Side-chain substitutions in a minibinder against a DUF4268 protein

A lone histidine stands among the lysines, arginines and glutamates of a helical surface on the target, a DUF4268 domain-containing protein from a Clostridiaceae bacterium.

The target sequence is: MAQARDIENYEKAYLDRKKDFALMRKNRRKVMSMYLGGILIECLLKTIIIKKNKIQKTVTVFEKSRRVAYWYNDENYKKLQSVKKPKKSDYKRLNNGFNPEHNLILALKQINEFYENITEEGIKRLEMLNRPINNQSFTSLRYTYDDEIPDEVYRQWEENFTYFINFFHKMRKNLIF

The starting minibinder, of 76 residues, is: MTEEEEEKMRRSRIQHLHYEIDYLKEQLRKVAKSGLSESSKEEKAEELKAEIKFDEEEIKELEEEIEEARRRRRRR

Computed backbone of the complex, before any changes:
Amino acid sequence: MAQARDIENYEKAYLDRKKDFALMRKNRRKVMSMYLGGILIECLLKTIIIKKNKIQKTVTVFEKSRRVAYWYNDENYKKLQSVKKPKKSDYKRLNNGFNPEHNLILALKQINEFYENITEEGIKRLEMLNRPINNQSFTSLRYTYDDEIPDEVYRQWEENFTYFINFFHKMRKNLIF
Amino acid sequence: MTEEEEEKMRRSRIQHLHYEIDYLKEQLRKVAKSGLSESSKEEKAEELKAEIKFDEEEIKELEEEIEEARRRRRRR
């Protein structure tokens, strides 16, 4: 029996990581707060993408139906190998598995209800969470230091984070799965 | 950041936590209606209730921070 790659439980990860985030905020740990905040948003968005697209956590050989949405690119590649006459659009699907990885903007764009309702200002705020320092992914914060983050940059980050989290929760209530 | 702006940020975070609590309560209702075993329902319900309690405690802390800041302003 071939085993498909399991998908992480992002909803549970969010609940765990928000406790870490709260602790870092209380202790004014700027870098870890900004990093974990990005992880929280990533987990929230990925949870929606998976639920909305009904993505299977495990794909077996029997469940390789041609319309099953896949999370990782390697699952989409396996699905394309069973297509008799692949079209250009089939290769598009292969190149873009649903997993947005650490790109918060790409993640938002995969949720039409969110992307259609967010303002240009909201997109700008999310981009500042996505690439908060030196136009680098928020994951690069793992290699930086609190004394290199100006307090004003951190306060602006907090405003952007609070804005987006409130937007997310307002929009989530209106989603139909 | 001004004292007014700090209070707005804390109130906005409180609002976010209320939205999250509403979401967690919705999940609690879904667990009750699920096809899970009674022991599984109880376990998941306890986890969700603990998360709600954590969020309620954070709201309380934020409200205390707002009141403390207001007391400092009155003493000036």

All structures and binding effects described here are predicted by computation, and none has been measured. Each variant is built on, and compared with, the best design so far, called the reference. The first reference is the starting design, which cannot be placed reliably on the target.

(1) The E6R variant looks, in prediction, like neither a better nor a worse binder than the reference. The substitution reverses a charge in the binder's first helix, but the binding geometry is uncertain both before and after, so there are no contacts to interpret. E6 is retained.

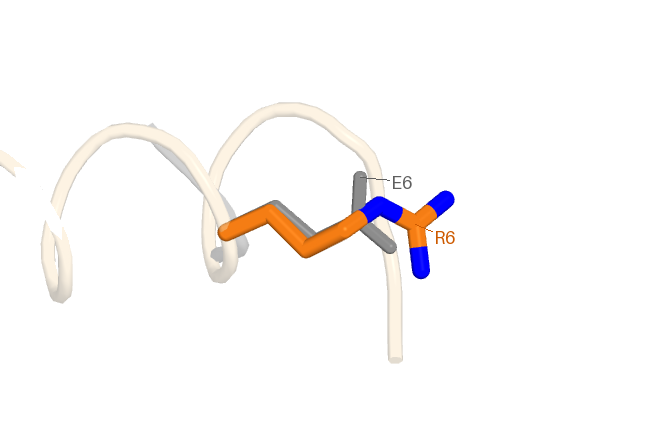
The E6R substitution, with the old side chain gray and the new one orange; target residues, blue in close-ups, are too distant to be drawn here. Only one of the repeated predictions is pictured each time, with dashes for its possible hydrogen bonds; the text counts only contacts that most of the models share.

(2) Within the binder, the R13W substitution greatly increases predicted affinity for the target. The binder now takes a defined position, with this first-helix tryptophan lying against target F21, R25, F161 and T162. An arginine here would plausibly be repelled by target R25, so the gain may owe as much to removing a positive charge as to adding a ring. The variant becomes the reference.

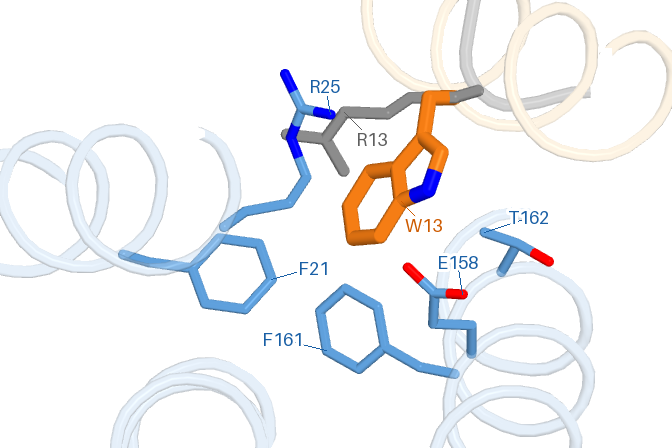
The R13W substitution beside target F21, R25, E158, F161 and T162.

(3) In essence, M9L pushes predicted binding upward. Leucine, in the first helix, meets the same target residues as methionine: E158, E159 and T162. The contacts alone therefore do not explain the gain, although the less flexible leucine may settle more readily against the nonpolar portions of these side chains. L9 is carried forward.

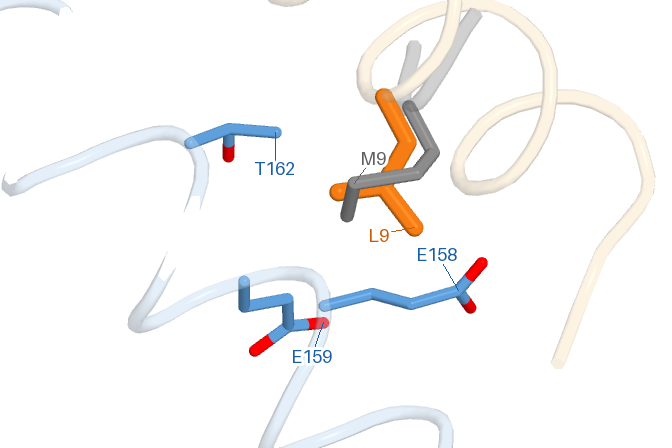
The M9L substitution with target E158, E159 and T162.

(4) With H16N in place, the binder is predicted to outbind the reference. The first-helix histidine rests on target I165 and H169, with a hydrogen bond to H169 and a main-chain bond to N166. Asparagine lies against the same residues and hydrogen-bonds to the N166 side chain and the target backbone at T162 and N166. Meanwhile, binder S12 loses its bonds to N166, and binder W13 exchanges target F21 for I165. The compact amide, both donor and acceptor, seems to suit the polar groups of this target helix, and N16 is kept.

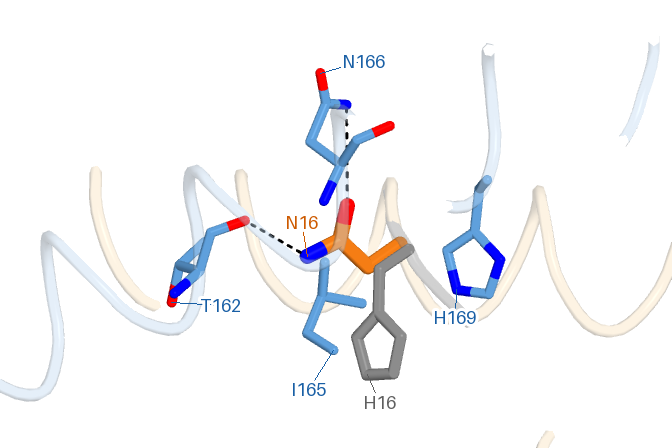
The H16N substitution among target T162, I165, N166 and H169.

(5) In a word, the predicted effect of W13Y with Y23Q is neutral. Both lie in the first helix. Tyrosine 13 keeps the tryptophan's contacts with target F161 and T162, gives up I165, reaches F21 and R25, and hydrogen-bonds to E158. Glutamine 23 leans on target R172, as the tyrosine does in the reference. Elsewhere, binder Q15 gains a bond to target N166, while binder N16 and Y19 part from target H169 and K170, respectively. Gains and losses may cancel, and neither substitution is adopted.

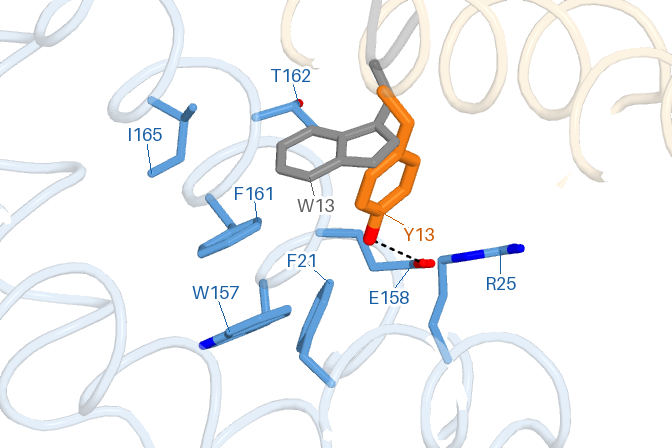
The W13Y substitution, with surrounding target residues including F21, R25, E158, F161 and T162.

(6) The E58I variant is modelled as no better and no worse a binder than the reference. In the second helix, a salt bridge to target K26 gives way to nonpolar contact with target A22, and binder W13 trades target I165 for F21 and R25. Either the new packing compensates or the bridge contributes little. E58 stays.

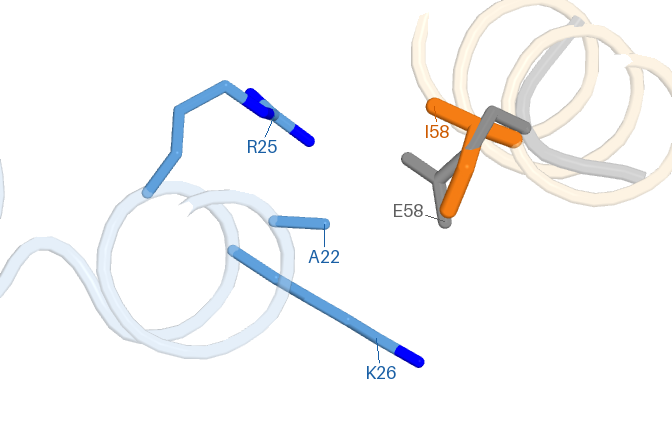
The E58I substitution near target A22, R25 and K26.

(7) The D55T substitution does not appreciably alter the binder's computed affinity. Threonine, in the second helix, replaces the aspartate's salt bridge to target K18 with a hydrogen bond. Binder E51 and E58 also lose their bridges to target K18 and K26, while binder L62 reaches target R25. These particular ion pairs thus appear dispensable, perhaps because water competes for them. The reference is unchanged.

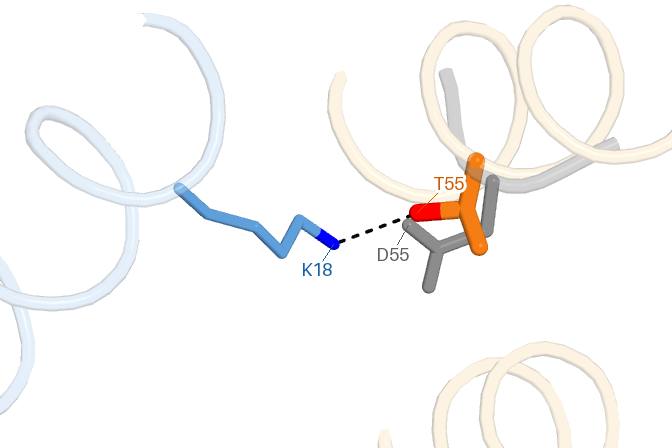
The D55T substitution next to target K18.

(8) Put simply, F54D pushes predicted binding downward. The second-helix phenylalanine lies across target K18, K19 and A22, whereas aspartate only grazes K19. Binder E20 gains packing against K18, but the bridges from binder E51 and E58 to target K18 and K26 disappear. Despite its positive charge, this patch seems to prefer a ring that covers the alanine and the hydrocarbon stems of the lysines. F54 is retained.

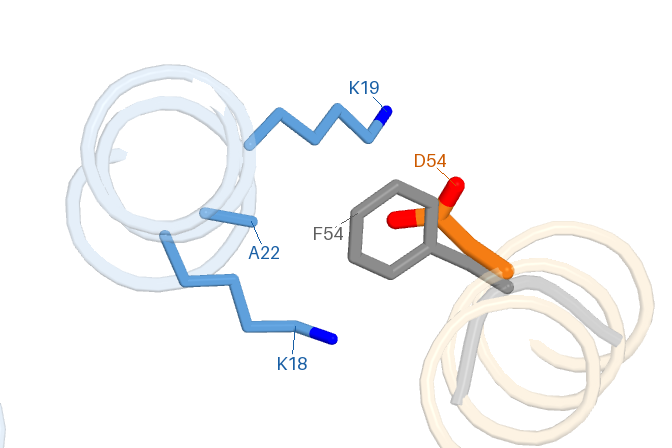
The F54D substitution facing target K18, K19 and A22.

(9) With E51L and E65W in place, the binder is expected to underperform the reference by a wide margin. In the second helix, leucine 51 touches target L15 and K19 but cannot form the glutamate's salt bridges to K18 and K19. Tryptophan 65 gives up the bridge to target R25 and finds no lasting partner. Contacts of binder N16 and Y19 around target N166, H169 and K170 also thin out, suggesting a disturbance that reaches the first helix. The loss cannot be assigned to either substitution alone, and both are discarded.

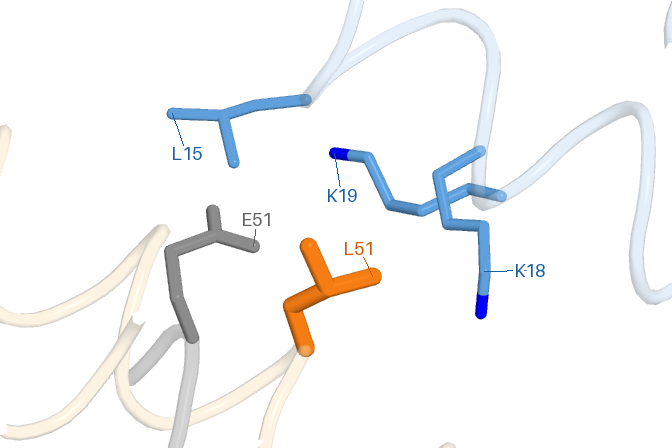
The E51L substitution with target L15, K18 and K19.

(10) Reduced to one word, the prediction for L9S is worse. Leucine spans target E158, E159 and T162, while serine merely brushes E158. Since methionine also covers this patch, position 9 appears to need a nonpolar side chain with enough reach, even beside acidic residues. L9 remains.

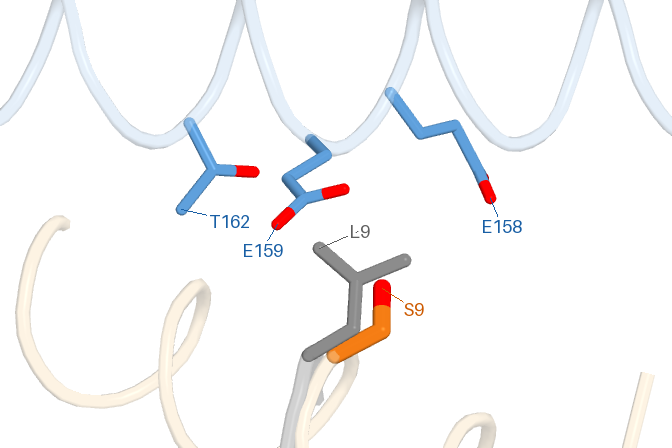
The L9S substitution beside target E158, E159 and T162.

(11) The variant combining E20L and E58R looks, in prediction, like a far worse binder than the reference. In the reference, first-helix E20 hydrogen-bonds to target Y14, lies against Y14 and H169, and pairs with K18, while binder E58 pairs with target K26. The variant has no dependable placement at all. Removing both acids and adding a positive charge opposite lysines is a plausible cause, though the separate effects are unknown. Neither substitution is kept.

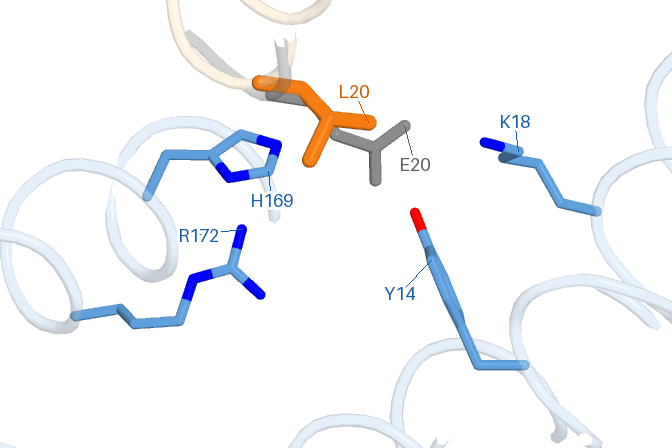
The E20L substitution, with the variant laid onto the earlier design's pose, near target Y14, K18, H169 and R172.

(12) Together, E20D and F54E sharply decrease the binder's predicted affinity. Aspartate 20 preserves the hydrogen bond to target Y14 and the bridge to K18, but no longer rests against Y14 and H169. Glutamate 54 makes no stable contact where phenylalanine covers target K18, K19 and A22. The binder shifts, and its L9 loses target T162. The result agrees with the cost of an acid in F54D, although the shorter side chain at position 20 may also contribute. The reference stands.

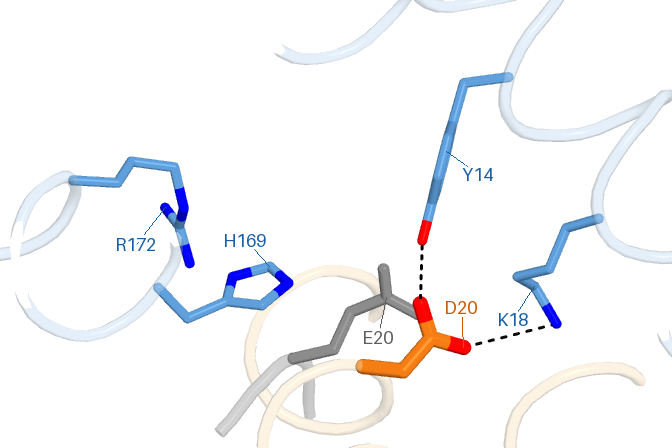
The E20D substitution among target Y14, K18, H169 and R172.

(13) Overall, N16L with E65I drives modelled binding steeply downward. Leucine 16 touches target T162 and I165 and makes a main-chain bond to N166, but its side chain cannot reproduce the amide's hydrogen bonds. Isoleucine 65 loses the bridge to target R25 without replacing it. Binder L9 and E20 also come away from target T162 and H169, respectively. The missing amide is a likely cause, but this pair does not isolate it. Both substitutions are set aside.

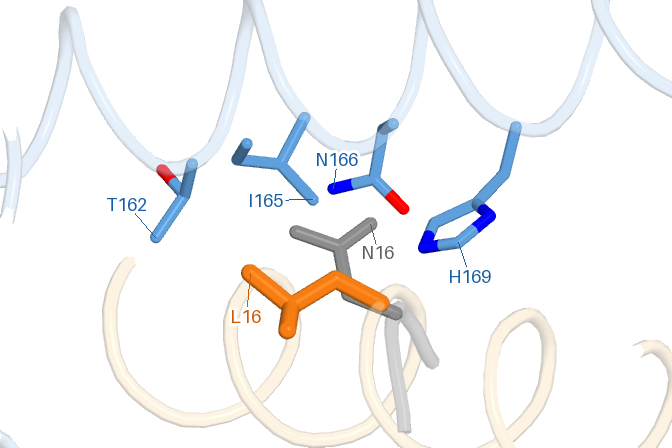
The N16L substitution with target T162, I165, N166 and H169.

(14) With M1Q in place, the binder is predicted to match the reference. Methionine, in the N-terminal loop, touches target R155, whereas glutamine has no persistent contact. Binder N16 also loses its bond to the backbone of target N166. Neither interaction seems essential, and M1 is left in place.

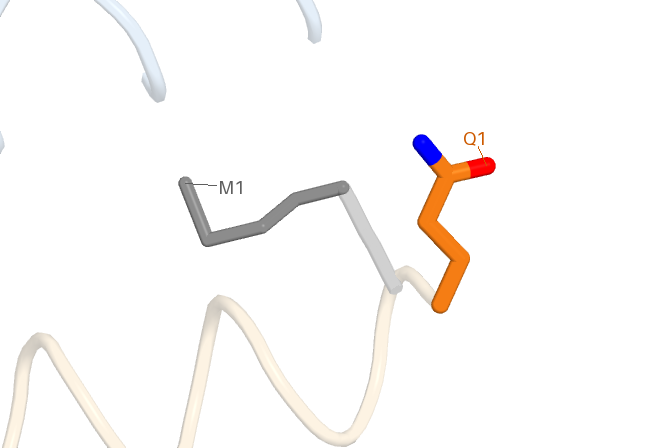
The M1Q substitution, with the old binder laid onto the new pose and no target residue near enough to draw.

(15) The one-word summary of the prediction for E65V is neutral. Valine gives up the salt bridge to target R25 and forms nothing steady in return. Loss of that bridge alone is therefore unlikely to explain variants 9 and 13, which points to their accompanying substitutions or to effects specific to tryptophan and isoleucine at position 65. E65 is retained.

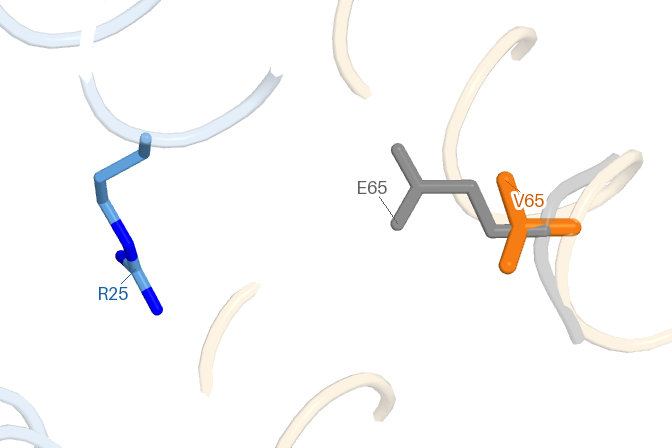
The E65V substitution near target R25.

(16) The E51P variant looks neither stronger nor weaker than the reference in predicted binding. Proline keeps contact with target L15 but loses the bridges to K18 and K19. Binder W13 gains target F21, and binder E58 gains a bridge to target R25. The charge at position 51 thus seems unnecessary, and the contacts leave the large loss in variant 9 unexplained. Proline, which generally strains helices, is tolerated here but not adopted.

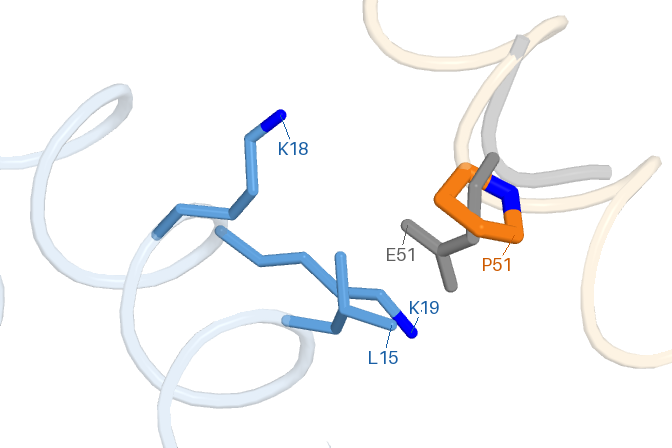
The E51P substitution beside target L15, K18 and K19.

(17) Within the binder, W13Q and E51S jointly increase predicted affinity. Glutamine 13 gives up the tryptophan's contacts with target F161 and I165, but stays against T162 and hydrogen-bonds to it. Serine 51 exchanges the glutamate's salt bridges and its contact with target L15 for a hydrogen bond to target K18. Neither can be credited alone, but an aromatic ring at position 13 is evidently optional, supporting the inference that R13W helps by removing arginine. Both substitutions are kept.

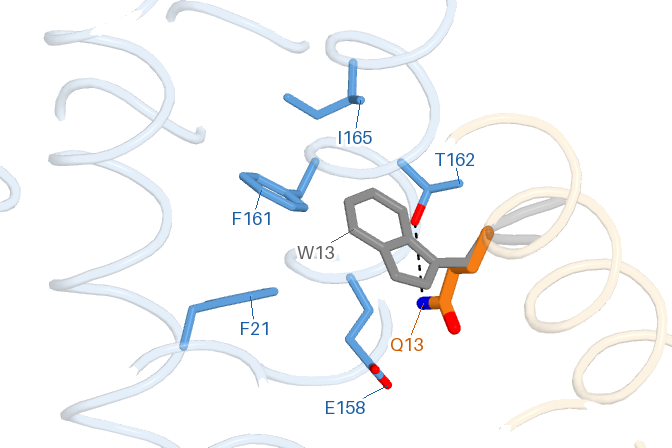
The W13Q substitution with target F21, E158, F161, T162 and I165.

This last variant is the best design overall. It differs from the start by M9L, R13Q, H16N and E51S, has a confidently modelled interface, and is predicted to bind far better.

Its sequence is: MTEEEEEKLRRSQIQNLHYEIDYLKEQLRKVAKSGLSESSKEEKAEELKASIKFDEEEIKELEEEIEEARRRRRRR

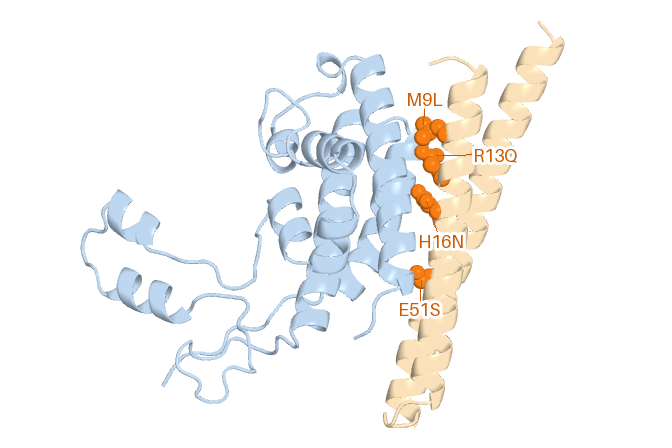
The whole final complex, with the target pale blue, the binder pale orange and the side chains that differ from the start as orange spheres.

The predictions favor a binder whose first helix follows the target from E158 to H169. Position 9 does best with a sizeable nonpolar side chain, leucine ahead of methionine. Position 13 accepts uncharged residues as different as tryptophan, tyrosine and glutamine. Position 16 prefers asparagine, whose small amide bonds to target T162 and N166. Glutamate at position 20 links target Y14, K18 and H169 and appears worth preserving, although the evidence comes only from paired substitutions.

On the second helix, the predictions favor phenylalanine at position 54, covering target K18, K19 and A22. The surrounding salt bridges from binder positions 51, 55, 58 and 65 can each be given up at little predicted cost. The choices to avoid are serine at position 9, arginine at 13 and an acid at 54. Less certainly, because each is tested only in a pair, the same holds for leucine at 16, 20 or 51, aspartate at 20, arginine at 58, and tryptophan or isoleucine at 65.